Scientist: The target is a DUF3805 domain-containing protein from Gammaproteobacteria, possibly just one domain of it. The site spans a sheet, a neighboring helix and some loops, mixing acidic and hydrophobic side chains. Our binder is a nanobody, and both chains are numbered sequentially.

The target sequence is: MTTANHPLWTAHCPQDWVMETDEDSVLLYDPDNGVGTLEISCFCKEDGSTTAEELLDLAADTIASGARRMDVNLGGMDGLLFFYTEEGMAWKEWYLAAGSCIFFITYDCPEELEGAEDDELVEIIGSLKIK

The starting nanobody is: QVQLQESGGGLVQAGESLRLSCAASGGREGRYVFGWFRQAPGKEREFVASIFSIIGETYAMDFVKGRFTISRDNSKNTLYLQMNSLKPEDTAVYYCAALRHYSNYDTAEAYDYWGQGTQVTVSS

Colleague: Every structure and binding outcome here comes from prediction, with no measurement behind it. Each mutant is compared with the parent sequence, meaning the best design so far.

Scientist: What happens on changing histidine 101 to arginine, in the nanobody's CDR3?

Colleague: That is expected to help, and it enters the parent sequence. Histidine lies against target Trp91 and hydrogen-bonds to Asp108. Arginine instead rests on target Thr37 and Glu39 and forms a salt bridge with Asp108, so its positive charge probably suits this acidic spot.

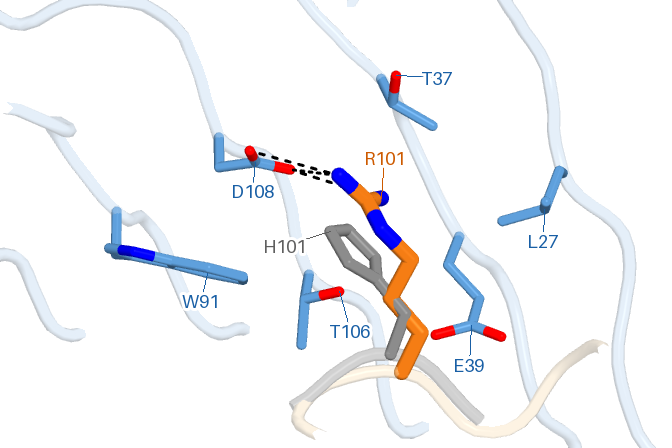
Histidine 101 to arginine near Thr37, Glu39, Trp91 and Asp108, with the old side chain gray, the new one orange and target residues blue. Throughout, dashed lines are the polar contacts of just the one model drawn; the text counts only contacts that most of the models share.

Scientist: And next door, tyrosine 102 to arginine?

Colleague: We keep it, since it is expected to help. Arginine preserves tyrosine's backbone hydrogen bond to target Glu39 and its contact with Phe43, and adds bonds to Ser41 and the Asp24 backbone. It leaves target Phe104, which the nanobody's Phe52 now covers. These gains seem to outweigh a lost bond between nanobody Ser103 and target Ser25.

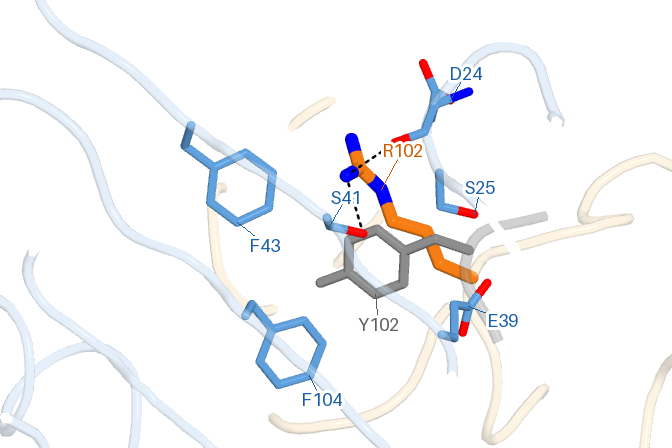
Tyrosine 102 to arginine among target Asp24, Glu39, Ser41, Phe43 and Phe104.

Scientist: What about taking that arginine 102 to histidine?

Colleague: This is expected to hurt, so arginine stays. Histidine still bonds to target Glu39 and Ser41 and touches Phe104, but loses Asp24 and Phe43. A long, positive side chain may serve these acidic surroundings better.

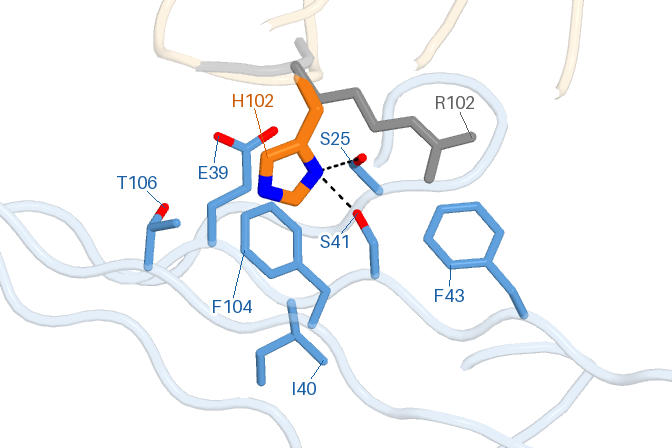
Arginine 102 to histidine beside target Glu39, Ser41, Phe43 and Phe104.

Scientist: In CDR1, how does tyrosine 32 to asparagine fare?

Colleague: It is expected to hurt badly and is dropped. Tyrosine hydrogen-bonds to target Glu86, while the mutant cannot be placed reliably on the target at all. Asparagine may be too short, or the ring may support the loop.

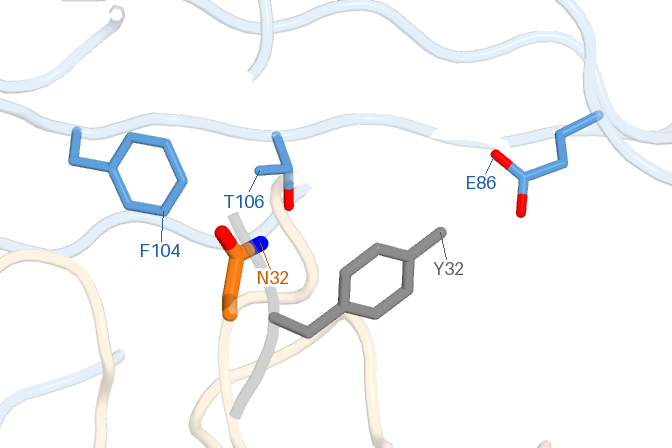
Tyrosine 32 to asparagine, with target Glu86, Phe104 and Thr106.

Scientist: Suppose we change tyrosine 113 to phenylalanine, at the end of CDR3?

Colleague: Tyrosine remains, because the change is expected to hurt. Both rings lie against target Glu87, but phenylalanine lacks the hydroxyl that bonds to Glu86, which is the likely cost.

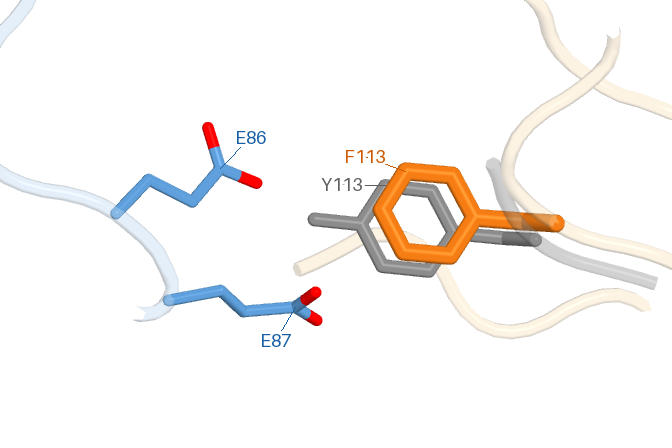
Tyrosine 113 to phenylalanine next to target Glu86 and Glu87.

Scientist: What does arginine 28 to glycine do in CDR1?

Colleague: It is expected to hurt a great deal, so we discard it. Arginine leans on target Thr62, Ser65 and Tyr84 and pairs with Glu86. With glycine, the binding arrangement becomes uncertain. Removing the side chain altogether may both empty that space and loosen the loop.

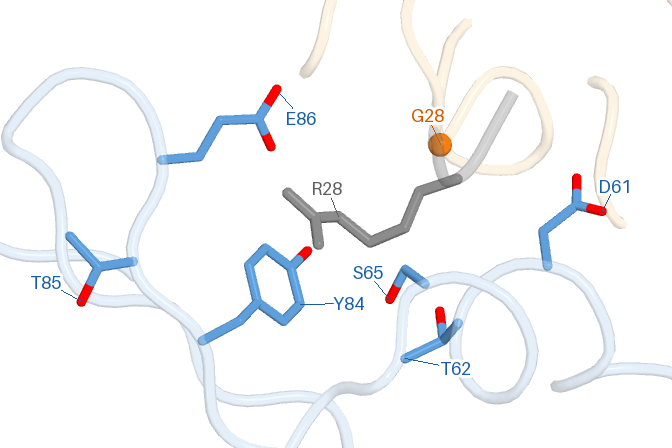
Arginine 28 to glycine near target Thr62, Ser65, Tyr84 and Glu86.

Scientist: And reversing a CDR3 charge, arginine 100 to glutamate?

Colleague: That is expected to hurt, leaving the parent sequence as it is. Either residue touches target Trp91, but glutamate puts a negative charge near Glu86, where repulsion is plausible. Amid other rearrangements, nanobody Arg31 loses its salt bridge to target Glu93.

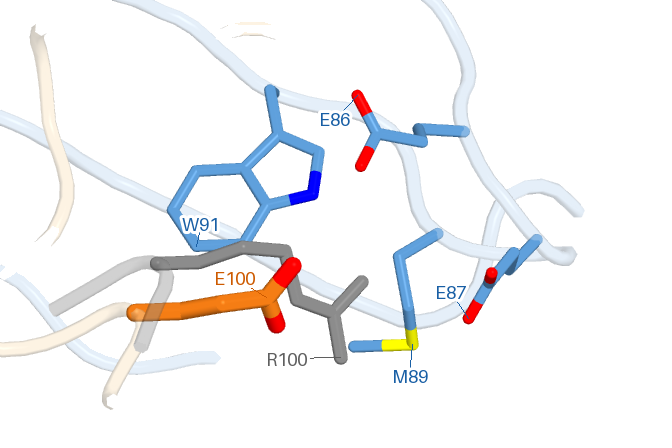
Arginine 100 to glutamate beside target Glu86 and Trp91.

Scientist: Further along CDR3, what about asparagine 104 to isoleucine?

Colleague: The mutant is set aside, as the change is expected to hurt. Asparagine's backbone bonds to target Asp22, which isoleucine only grazes. Bonds from nanobody Ser103 to target Glu39 and from nanobody Tyr113 to target Glu86 also vanish, suggesting that the branched side chain shifts the loop.

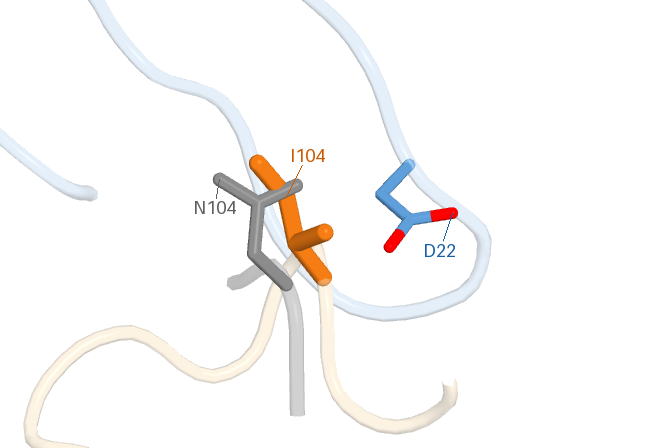
Asparagine 104 to isoleucine next to target Asp22.

Scientist: How does arginine 101 to glutamine compare?

Colleague: It is expected to hurt severely, and we retain arginine. The contact with target Thr37 and the salt bridge to Asp108 disappear, and glutamine merely brushes Leu27 and Glu39. Being shorter and neutral, it apparently cannot anchor the loop there.

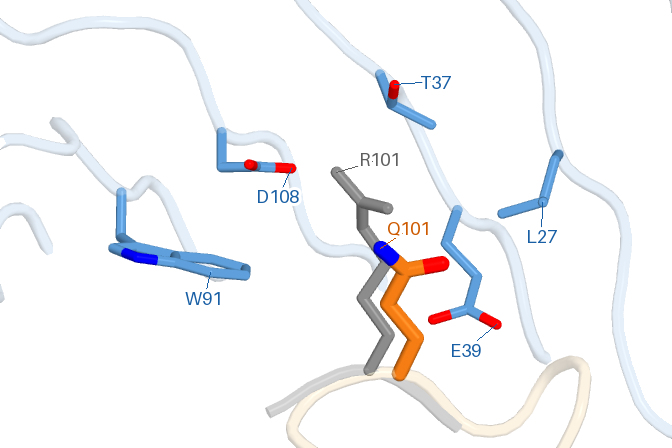
Arginine 101 to glutamine among target Leu27, Thr37, Glu39 and Asp108.

Scientist: Still in CDR3, serine 103 to valine?

Colleague: This is expected to help and joins the parent sequence. Serine touches target Asp22 and Leu27 and bonds to Glu39 through both hydroxyl and backbone. Valine keeps the backbone bond and nestles against target Ser25, Val26 and Leu27, so nonpolar packing seems worth more than the hydroxyl. Nanobody Arg102 also shifts from target Asp24 and Phe43 toward Glu39.

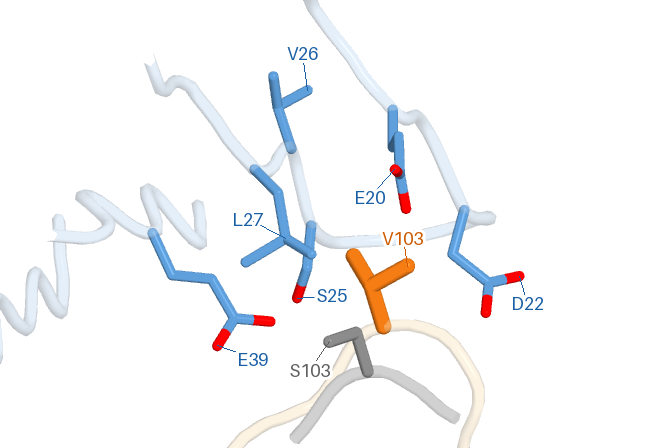
Serine 103 to valine beside target Ser25, Val26, Leu27 and Glu39.

Scientist: What if we combine arginine 28 to isoleucine in CDR1 with isoleucine 54 to leucine and isoleucine 55 to phenylalanine in CDR2?

Colleague: Together they are expected to help, and all are carried forward. Ile28 gives up arginine's contacts and rests on target Asp61, while nanobody Arg31 takes over target Tyr84 and Glu86. Leu54 keeps target Leu58 and Phe104 but leaves Phe43 and Tyr95. Where Ile55 reaches only target Phe43, Phe55 also meets Leu58, Ile102 and Phe104. Filling that hydrophobic patch may help, though this mutant cannot apportion the credit.

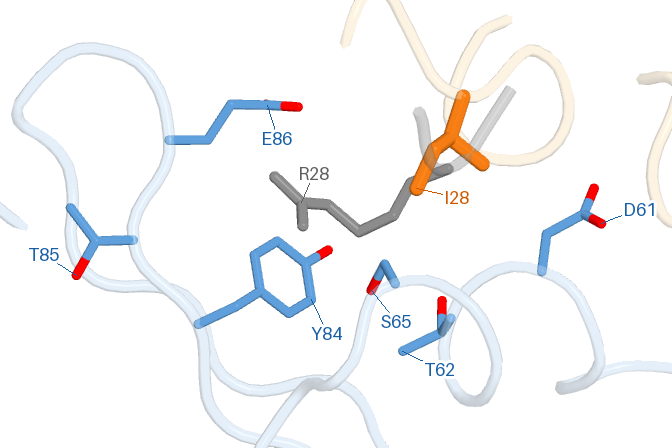
Arginine 28 to isoleucine near target Asp61, Thr62, Ser65, Tyr84 and Glu86.

Scientist: And in CDR3, leucine 99 to alanine, arginine 101 to histidine and tyrosine 105 to valine together?

Colleague: That combination is expected to hurt, so none is adopted. Neither residue at 99 holds a lasting contact with the target. His101 replaces the salt bridge to target Asp108 with hydrogen bonds to it and Glu39. Val105 loses tyrosine's contact with target Asp22 and its bond to Glu23. This mutant alone does not show which change matters.

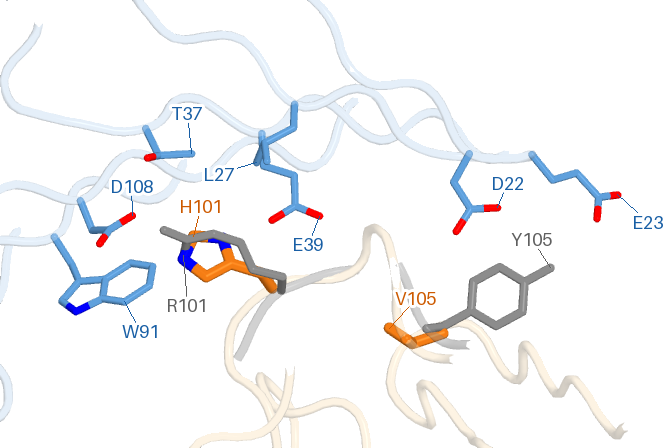
Arginine 101 to histidine and tyrosine 105 to valine, with target Asp22, Glu23, Glu39 and Asp108.

Scientist: In CDR2, what comes of glutamate 57 to threonine?

Colleague: It is expected to make little difference, and glutamate stays. Threonine keeps the contact with target Phe43 and removes a negative charge near Asp24, so that repulsion is perhaps mild.

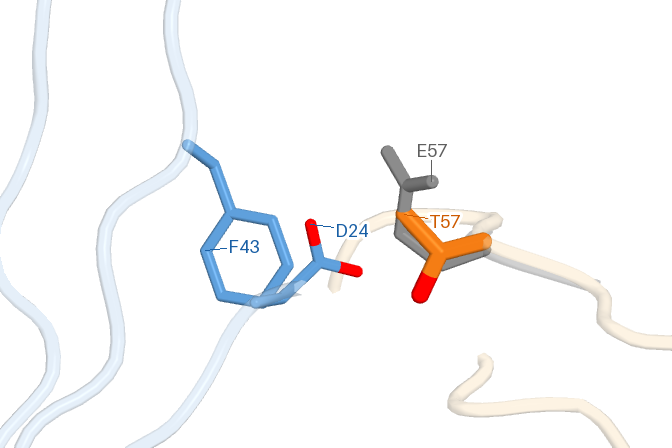
Glutamate 57 to threonine between target Asp24 and Phe43.

Scientist: What about arginine 101 to histidine alone?

Colleague: By itself it is expected to hurt, so we leave it out. Histidine still touches target Thr37 and bonds to Glu39, but the Asp108 salt bridge goes, as does the one between nanobody Arg31 and target Glu86. Arginine beats both histidine and glutamine here, presumably through charge and reach.

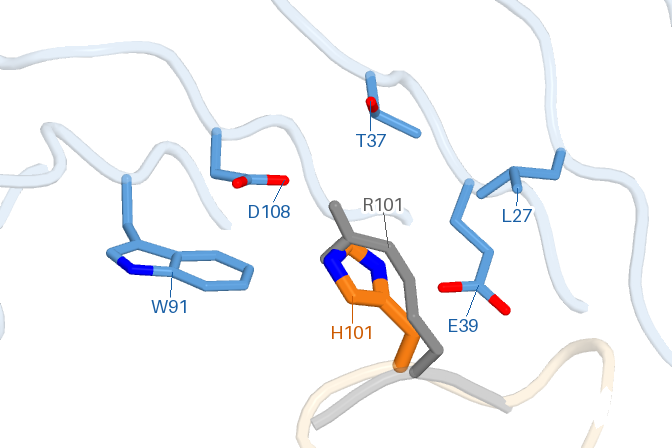
Arginine 101 to histidine near target Thr37, Glu39 and Asp108.

Scientist: And returning leucine 54 to isoleucine in CDR2?

Colleague: The reversal is expected to hurt, and leucine is kept. Both touch target Leu58 and Phe104, and nanobody Arg102 trades its packing against target Ser41 for a bond to the Phe104 backbone. The contacts offer no clear explanation.

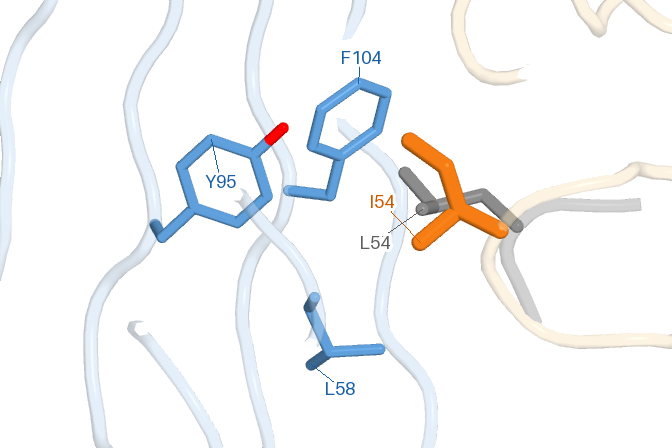
Leucine 54 to isoleucine beside target Leu58, Tyr95 and Phe104.

Scientist: How does tyrosine 105 to valine do alone?

Colleague: It is expected to neither help nor hurt, so the parent sequence stands. Valine only skims target Asp22 and loses the bond to Glu23, which therefore looks dispensable. His101 is the likelier cause of the earlier combination's decline.

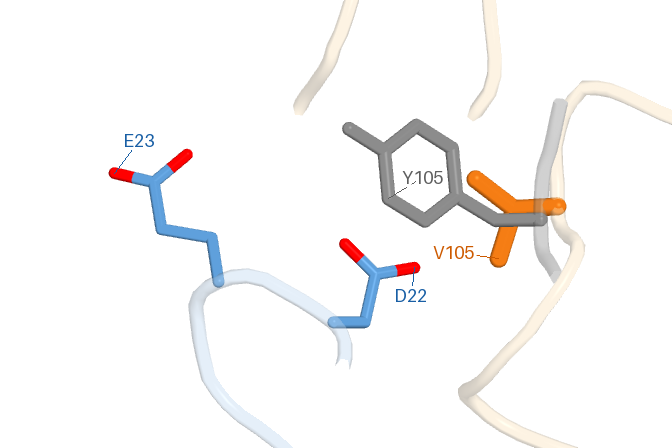
Tyrosine 105 to valine next to target Asp22 and Glu23.

Scientist: Which design comes out best overall?

Colleague: The one carrying Ile28, Leu54, Phe55, Arg101, Arg102 and Val103. It is predicted to bind far better than the start, with a confidently modelled interface.

Its sequence is: QVQLQESGGGLVQAGESLRLSCAASGGIEGRYVFGWFRQAPGKEREFVASIFSLFGETYAMDFVKGRFTISRDNSKNTLYLQMNSLKPEDTAVYYCAALRRRVNYDTAEAYDYWGQGTQVTVSS

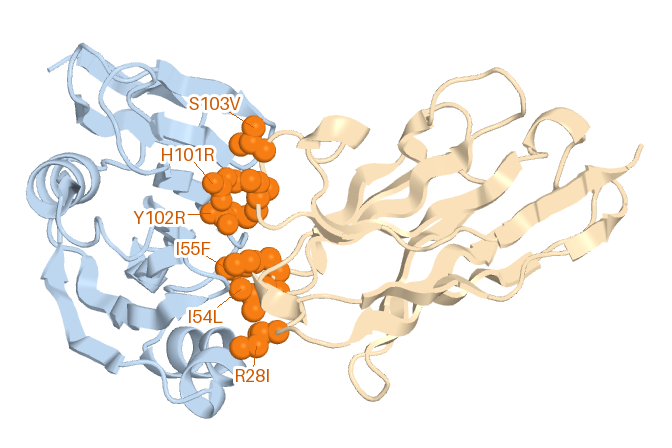
The whole final complex, with the target pale blue, the nanobody pale orange and side chains that differ from the start as orange spheres.

Scientist: So what does this target want from a binder?

Colleague: The predictions favor long, positive side chains in CDR3: Arg100 near target Glu86, Arg101 at Asp108 and Arg102 at Glu39. They favor a small nonpolar residue at nanobody position 103, against target Val26 and Leu27, and leucine at 54 over the hydrophobic patch around target Leu58 and Phe104. Phe55 shares that patch, although it is never tested alone.

They also favor keeping nanobody Tyr32, Asn104 and Tyr113, while positions 57 and 105 look more tolerant. The changes they warn against are glycine at 28, a negative charge at 100, and shorter, uncharged residues at 101 or 102.